The binding site on this ferritin/DPS domain-containing protein from Actinomycetaceae posed a problem of mixed chemistry. Its largely helical surface combined exposed aromatic and aliphatic side chains with acidic and basic ones, so a binder had to cover nonpolar patches while accommodating the charges beside them. All structures and binding effects described here were computed, and none was measured.

The target sequence was: MAEKVVIDALQRTLTDLIDLSLQAKQYHWNIQGARFRALHLALDEVVSVTRTDLDEVAERIATIGGFPDGRAVTVAKESGLDDAGTGPFNVDDVYTVMAEKLYGASRRIQNDLSKVDEADPLSGDLLIGVARNLELQGWFMKASAVEN

The starting design, a 94-residue minibinder, was: SSDDRKKYFLEAFFDLFKFMEDRYGEDAYDEFKDFFKSRGVDLDDYDDIDDFLSRGDMRENLDIFFAYFKKFFDKYYGNRYDEKLDYFERLINS

A model of the two together, with the target as the first chain:
């Protein structure tokens, strides 16, 4: 039976990934400003990466005997992300805010890693991969935020 | 300014390099260093990042970083990020 610390870490990650995918779409639909087309594509890449990774995390929870919880009510209550708001959003603000959220989600994973690695190295390896993906997407956003 | 943009990208690329070193191990650092040296820039000639940014050739170093990251992304991701890299190249040169 999997340790609670592993299930809880995977579930926190799952919740954050679902919310990131939803917030990336919220920004995608509601951004305004110069260079918005590039940000449209970047936000859809965040959606693609986070949705692939959330499926891997949910399947890991199930594989080790847990019950992944992807319900909207859980995400609304338990997400580690600040609310996106409804819009409209300025392009440069979204680049900055998305970078911060992606890095923040990675830091939340990394805070769990030592205990997860000790208890279940395979789950730790998965979470390292997820954290890496979040940081790369965050870097893309940060690098694109150059202005003037 | 154009120089502010170059400095911004140099700092961003250095952050990406730190990410790579932390995640892909010591072989990535040696490969990165060898790449710069093959282009005539010996990273061991600089004390730290501030030294590199202040007395290195910003344009030359940006070109080398960008070429290195094209090689890195090709190795690990194939052509998935080609359009993104093209966008950054245009942004750096604008």
């Amino acid at each position: 039976m999997a340790e609670k610390v592993v299930i809880d870490a995977l579930q926190r990650t799952l919740t954050d990934l679902i919310d990131l995918s939803l917030q990336a779409k919220q920004y995608h639909w509601n951004i305004q400003g110069a260079r918005f087309r590039a940000l449209h594509l970047a936000l859809d890449e965040v959606v693609s990466v986070t949705r692939t990774d959330l499926d891997e995390v949910a399947e890991r929870i199930a594989t080790i005997g847990g019950f992944p919880d992807g319900r909207a009510v859980t995400v609304a209550k338990e997400s580690g992300l600040d609310d996106a708001g409804t819009g409209p959003f300025n392009v440069d603000d979204v680049y900055t805010v998305m970078a911060e959220k992606l890095y923040g989600a990675s830091r939340r994973i990394q805070n769990d890693l030592s205990k997860v690695d000790e208890a279940d190295p395979l789950s730790g390896d998965l979470l390292i991969g997820v954290a890496r993906n979040l940081e790369l997407q965050g870097w893309f956003m940060k690098a694109s935020a150059v202005e003037n | 300014s154009s120089d502010d943009r170059k400095k911004y990208f140099l700092e961003a690329f250095f952050d990406l390099f730190k990410f790579m070193e932390d995640r892909y191990g010591e072989d990535a650092y040696d490969e990165f260093k060898d790449f710069f040296k093959s282009r005539g820039v010996d990273l061991d000639d600089y004390d730290d990042i501030d030294d590199f940014l202040s007395r290195g050739d910003m344009r030359e170093n940006l070109d080398i970083f960008f070429a290195y990251f094209k090689k890195f992304f090709d190795k690990y991701y194939g052509n998935r990020y080609d359009e993104k890299l093209d966008y950054f190249e245009r942004l750096i040169n604008s």

The binder met the target mainly through its first and fifth helices, with some help from the fourth. Each trial was compared with the working design, the best one up to that point.

The first trial combined F9K and A12D in the first helix. Binder Phe9 had rested against target Ala143 and Val146, while Ala12 lay on target Trp139 and hydrogen-bonded to it through the backbone. The variant came out far behind in the prediction and had no reliable bound arrangement. Placing charges against nonpolar groups was probably costly, although the effects of the two mutations could not be separated.

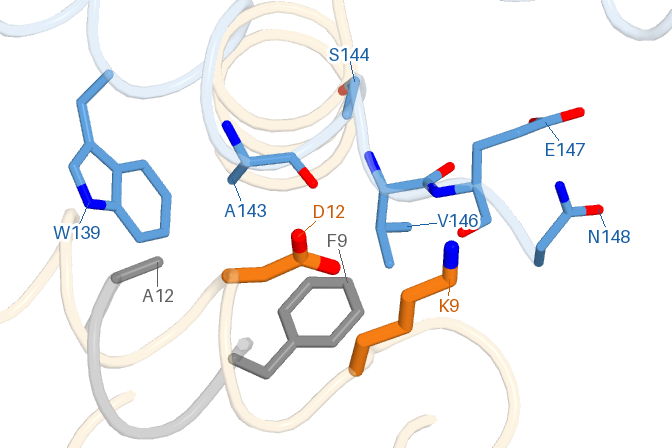
F9K and A12D are overlaid on the earlier pose near target Trp139, Ala143 and Val146, with old side chains in gray, new ones in orange and target residues in blue. Only one of the repeated predictions is pictured each time, with dashes for its possible hydrogen bonds; the text goes by what most predictions agree on, which may be fewer bonds.

In the fifth helix, Y87I replaced a tyrosine that touched target Ala38. The result was a much poorer predicted binder, which could not be placed on the target with confidence. Isoleucine lacks tyrosine's reach, ring and hydroxyl, but the modest original contact did not explain so large a loss.

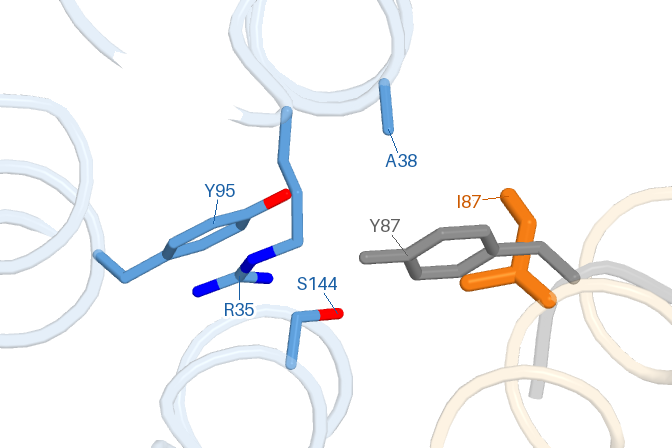
Y87I is overlaid on the earlier pose near target Arg35, Ala38 and Ser144.

L16F enlarged a binder side chain that sat on target Trp139. This was predicted to destabilize the complex. The phenylalanine lay against target Glu135 and Leu136 instead, and binder Tyr87 lost touch with target Ala38. The ring apparently could not take up leucine's place on the tryptophan.

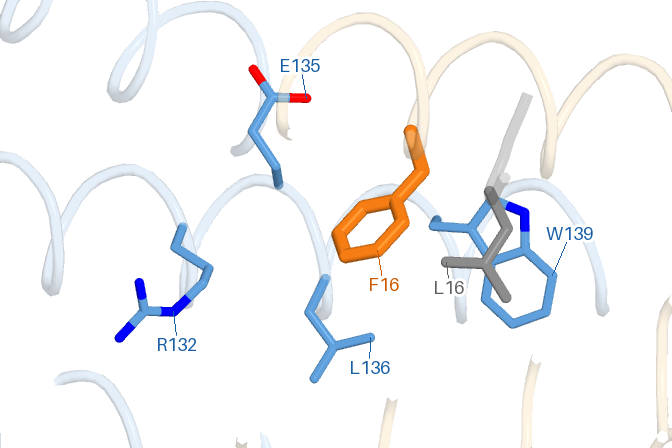
L16F is shown with target Glu135, Leu136 and Trp139.

The next trial, R23K, exchanged one basic residue for another where binder Arg23 formed a salt bridge with target Glu135. It came out behind in the prediction. Lys23 touched target Gln110 without forming the bridge, and binder Phe9 and Phe13 lost their contacts with target Val146 and Trp139, respectively. Keeping the charge was evidently not enough to keep the surrounding packing.

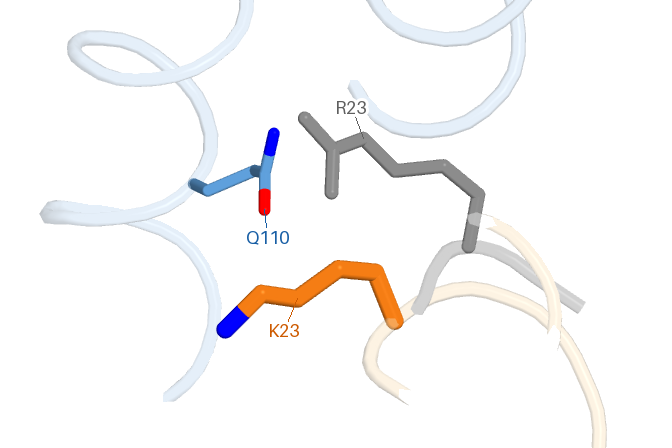
R23K is shown with target Gln110, the old binder overlaid on the new pose.

K84S shortened a binder lysine that lay against target Phe140. The prediction put this variant far behind, with no dependable pose. The methylene groups of a lysine can cover an aromatic ring, and serine was probably too short to do the same.

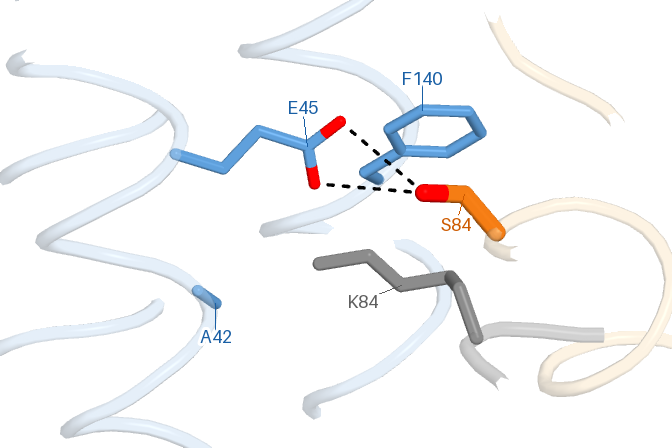
K84S is shown with target Ala42, Glu45 and Phe140.

With L16H, the binder leucine on target Trp139 became a polar ring. The variant was a poorer predicted binder. Like phenylalanine, histidine shifted to target Glu135 and Leu136, and binder Tyr87 again left target Ala38. Since rings of different polarity behaved alike, shape seemed the likelier cause.

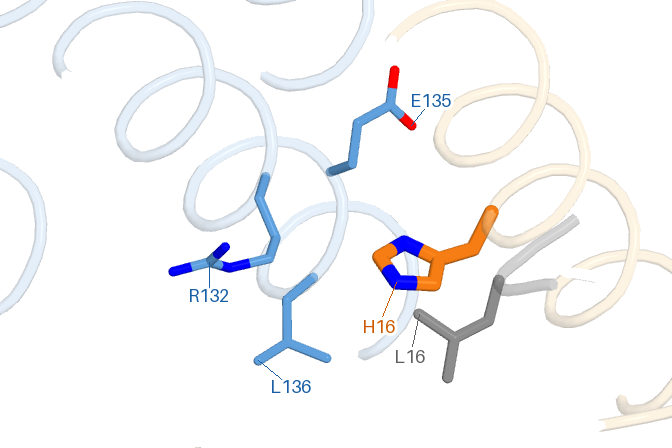
L16H is shown with target Arg132, Glu135 and Leu136, the old binder overlaid on the new pose.

F19Y and Y81S were then tried together. Binder Phe19 had packed against target Arg132 and Glu135, while Tyr81 had hydrogen-bonded to target Glu45 and Gln137 and leaned on Phe140. The pair was predicted to destabilize the complex severely, and no convincing pose emerged. Serine could hardly reproduce both the packing and the polar reach of Tyr81, but the hydroxyl added at position 19 may also have contributed.

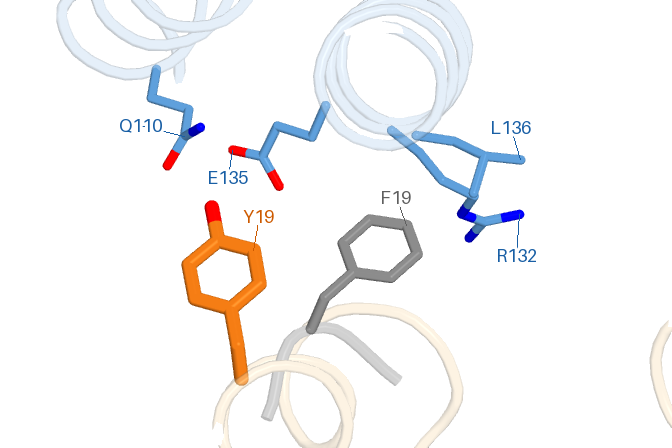
F19Y is overlaid on the earlier pose near target Arg132, Glu135 and Leu136.

F9W put a larger aromatic group where binder Phe9 met target Ala143 and Val146. This variant fell far behind in the prediction and had no well-defined binding mode. The indole may have been too bulky for the space, suggesting that hydrophobicity alone was insufficient.

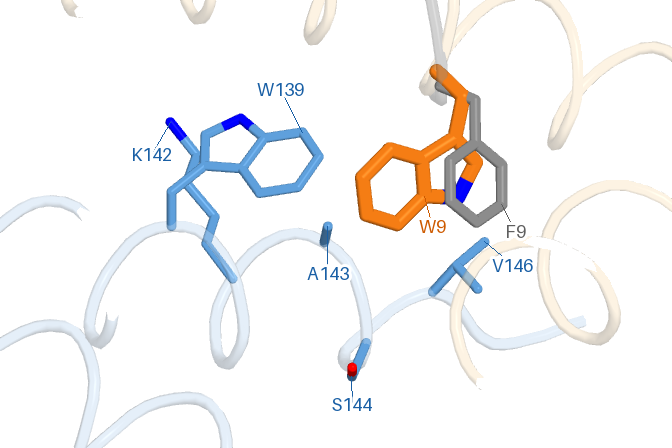
F9W is overlaid on the earlier pose near target Trp139, Ala143 and Val146.

A12L extended the small binder residue that lay on target Trp139 and hydrogen-bonded to it through the backbone. It came out ahead in the prediction and became the working design. Leu12 kept both interactions and also reached target Lys142 and Ala143, probably filling space that alanine had left empty. Elsewhere, binder Tyr24 and Tyr87 gained hydrogen bonds to target Arg132 and Glu147, respectively, while binder Tyr8 left Ala143 and Tyr87 left Ala38.

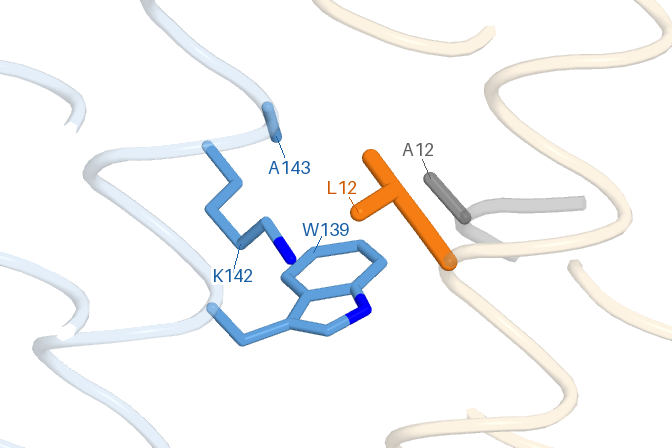
A12L is shown with target Trp139, Lys142 and Ala143.

On this background, L91N altered a residue near the binder's C-terminus that touched target Val146 and Glu147. The variant was a much poorer predicted binder, for which no trustworthy pose was found. Asparagine approaches leucine in size, but its amide was probably a poor substitute for a nonpolar surface.

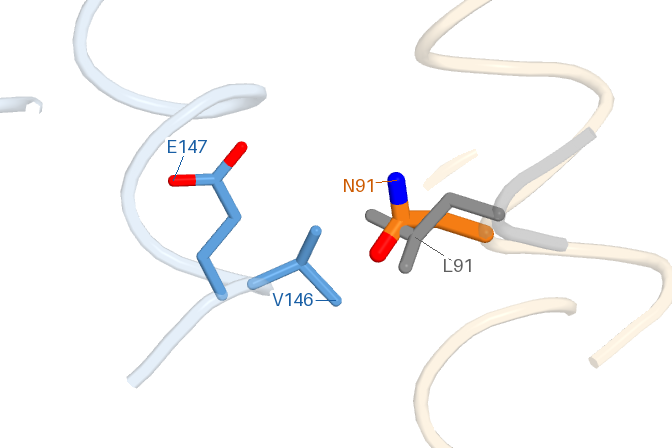
L91N is overlaid on the earlier pose near target Val146 and Glu147.

F9L removed the ring of binder Phe9, which by then contacted target Trp139, Ala143 and Val146. A large destabilization of the complex was predicted. Leu9 only grazed Val146, and the hydrogen bonds from binder Tyr8 to the target Lys142 backbone and from binder Tyr24 to target Arg132 disappeared. Together with the tryptophan result, this suggested a close requirement for the size and shape of phenylalanine.

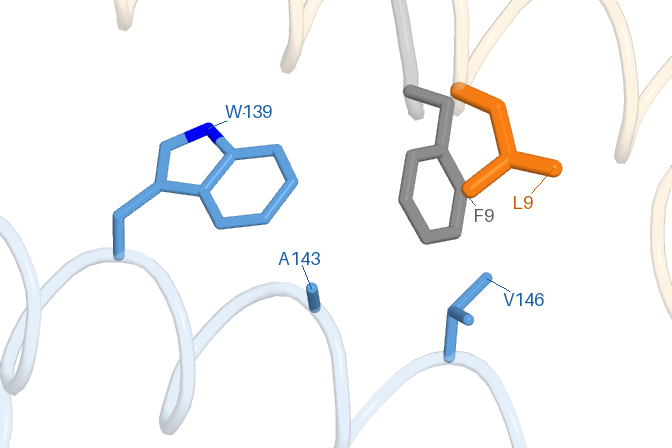
F9L is shown with target Trp139, Ala143 and Val146.

L16V shortened the binder leucine resting on target Trp139. It came out far behind in the prediction, with its placement on the target uncertain. Valine probably fell short of the tryptophan, and its β-branching is less suited to a helix. Neither a smaller side chain nor a ring had matched leucine here.

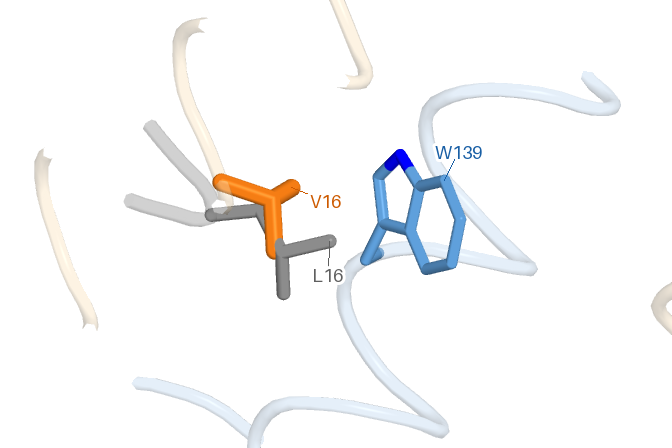
L16V is shown with target Trp139.

Y81K introduced a lysine in place of the binder tyrosine, which in the working design lay against target Leu136 and Phe140. Predicted binding was much poorer, and no credible pose remained. Although target Glu45 was nearby, a flexible, charged chain presumably could not replace a ring on this nonpolar surface. That reading also fitted the earlier variant containing Ser81.

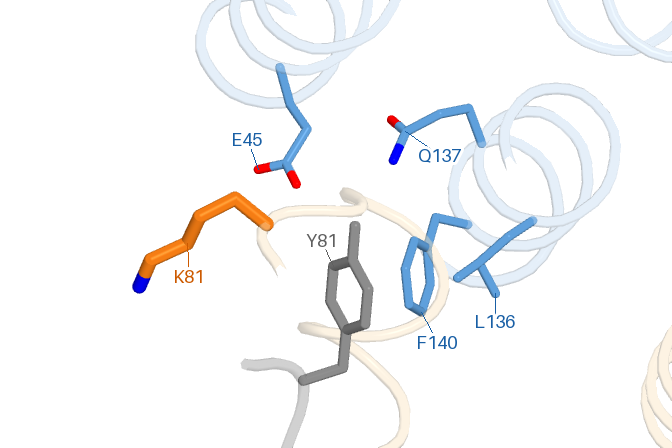
Y81K is overlaid on the earlier pose near target Glu45, Leu136, Gln137 and Phe140.

L12Q placed an amide where binder Leu12 touched target Trp139, Lys142 and Ala143. The mutation was predicted to destabilize the complex. Gln12 retained the same partners and the backbone hydrogen bond, although binder Tyr87 lost its bond to target Glu147. The position thus seemed to reward nonpolar character as well as reach.

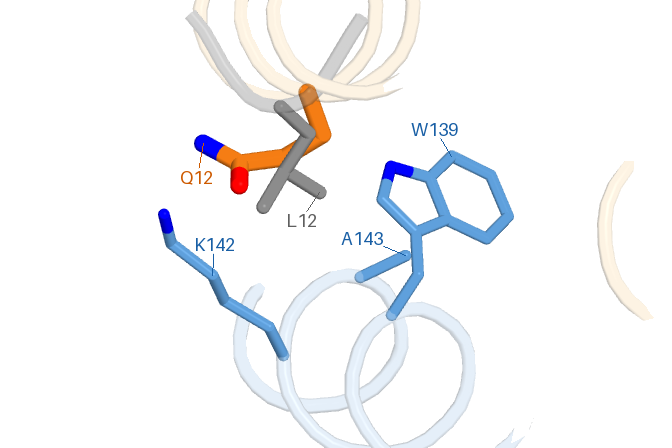
L12Q is shown with target Trp139, Lys142 and Ala143.

K84Q and F88L changed adjacent turns of the fifth helix. Binder Lys84 had lain on target Phe140, and Phe88 on target Phe140, Ala143 and Ser144. The double variant was a better predicted binder and was carried forward as the working design. Gln84 kept Phe140 and added target Ala42, while Leu88 settled against Trp139 and Ala143. In the first helix, binder Asp22 gained a salt bridge and a backbone hydrogen bond with target Arg132, as binder Tyr24 lost its bond to that residue. Glutamine probably preserved the reach that serine had lacked, and leucine may have let the helices seat differently, but neither mutation could be credited alone.

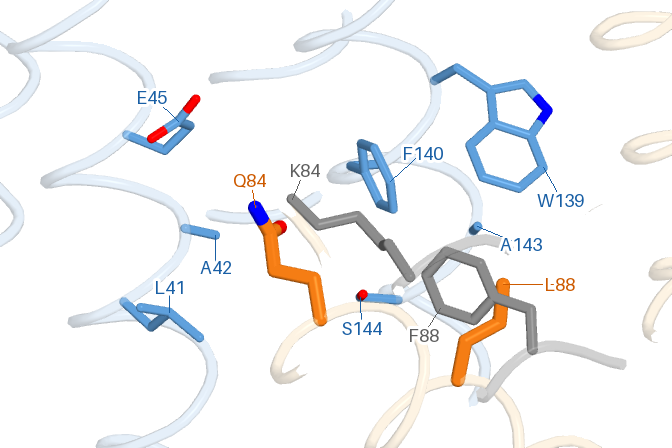
K84Q and F88L are shown with target Ala42, Trp139, Phe140 and Ala143.

L91N was tried again in this setting, where binder Leu91 touched target Ser144. The variant came out far behind in the prediction. Asn91 made no lasting contact with the target, and the binder adopted a different pose. With the same outcome on both backgrounds, the leucine appeared to help hold this end of the helix in place.

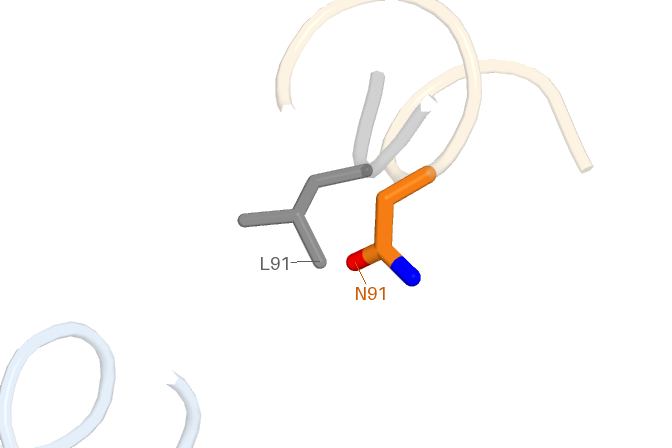
L91N is shown with the old binder overlaid on the new pose and no target residue close enough to be drawn.

Another trial paired R23Q with A28F. Binder Arg23 now lay against target Arg132, bringing like charges together, whereas Ala28 in the second helix had no persistent target contact. Predicted binding was essentially unchanged, and the working design was retained. Gln23 still touched Arg132, and Phe28 made no stable contact either. Removing the apparent repulsion brought no evident benefit in this pairing, though opposing effects of the two mutations could not be excluded.

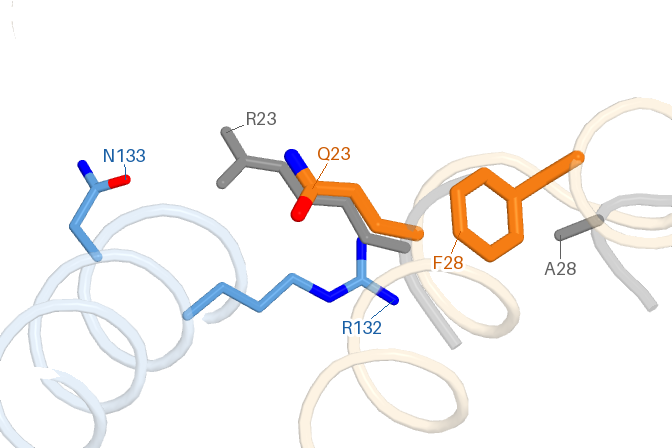
R23Q and A28F are shown with target Arg132 and Asn133.

L12Y put an aromatic ring in place of the binder leucine that met target Trp139, Lys142 and Ala143. It was predicted to destabilize the complex greatly. Tyr12 still touched Trp139 and Lys142 but lost Ala143 and the backbone hydrogen bond. Binder Arg5 also left target Val146, and the salt bridge between binder Asp22 and target Arg132 broke, although binder Arg80 gained a hydrogen bond to target Ser48. The ring was probably too large to let the first helix sit as closely.

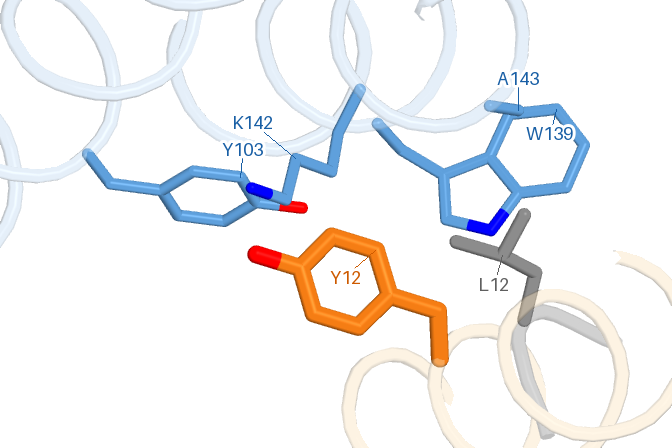
L12Y is shown with target Tyr103, Trp139, Lys142 and Ala143.

The best design overall therefore carried A12L, K84Q and F88L. It was a far better predicted binder than the starting design, and its interface was modelled with confidence.

Its sequence was: SSDDRKKYFLELFFDLFKFMEDRYGEDAYDEFKDFFKSRGVDLDDYDDIDDFLSRGDMRENLDIFFAYFKKFFDKYYGNRYDEQLDYLERLINS

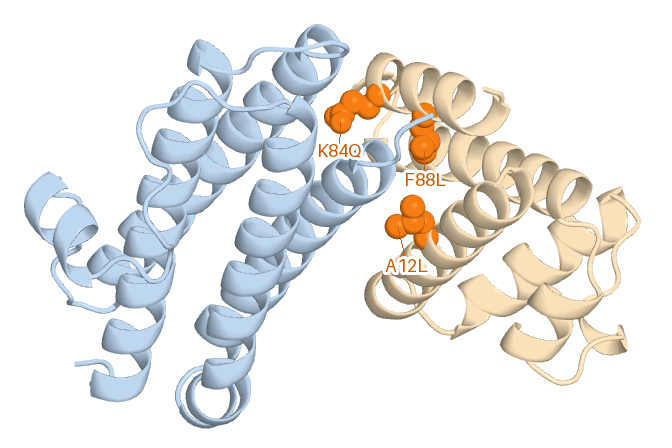
The whole final complex is shown with the target in pale blue, the binder in pale orange and the side chains that differ from the start as orange spheres.

Taken together, the predictions favored closely fitted, largely nonpolar coverage of target Trp139, Phe140, Leu136, Ala143 and Val146. In the binder's first helix, this meant phenylalanine at position 9 and leucine at positions 12 and 16, with Phe13 also on Trp139. In the fifth, they favored tyrosine at 81 and 87, leucine at 91, and a side chain at 84 long enough to reach Phe140, the best result coming from Gln84 together with Leu88. Polar contacts bordered this core in the final model, where binder Asp22 paired with target Arg132, binder Arg80 with target Glu45, and binder Tyr81 hydrogen-bonded to target Glu45 and Gln137, although their individual contributions were not isolated. The predictions disfavored polar or charged replacements for the core leucines and aromatics, larger rings at positions 9, 12 and 16, shorter side chains at 9, 16, 84 and 87, and lysine in place of Arg23.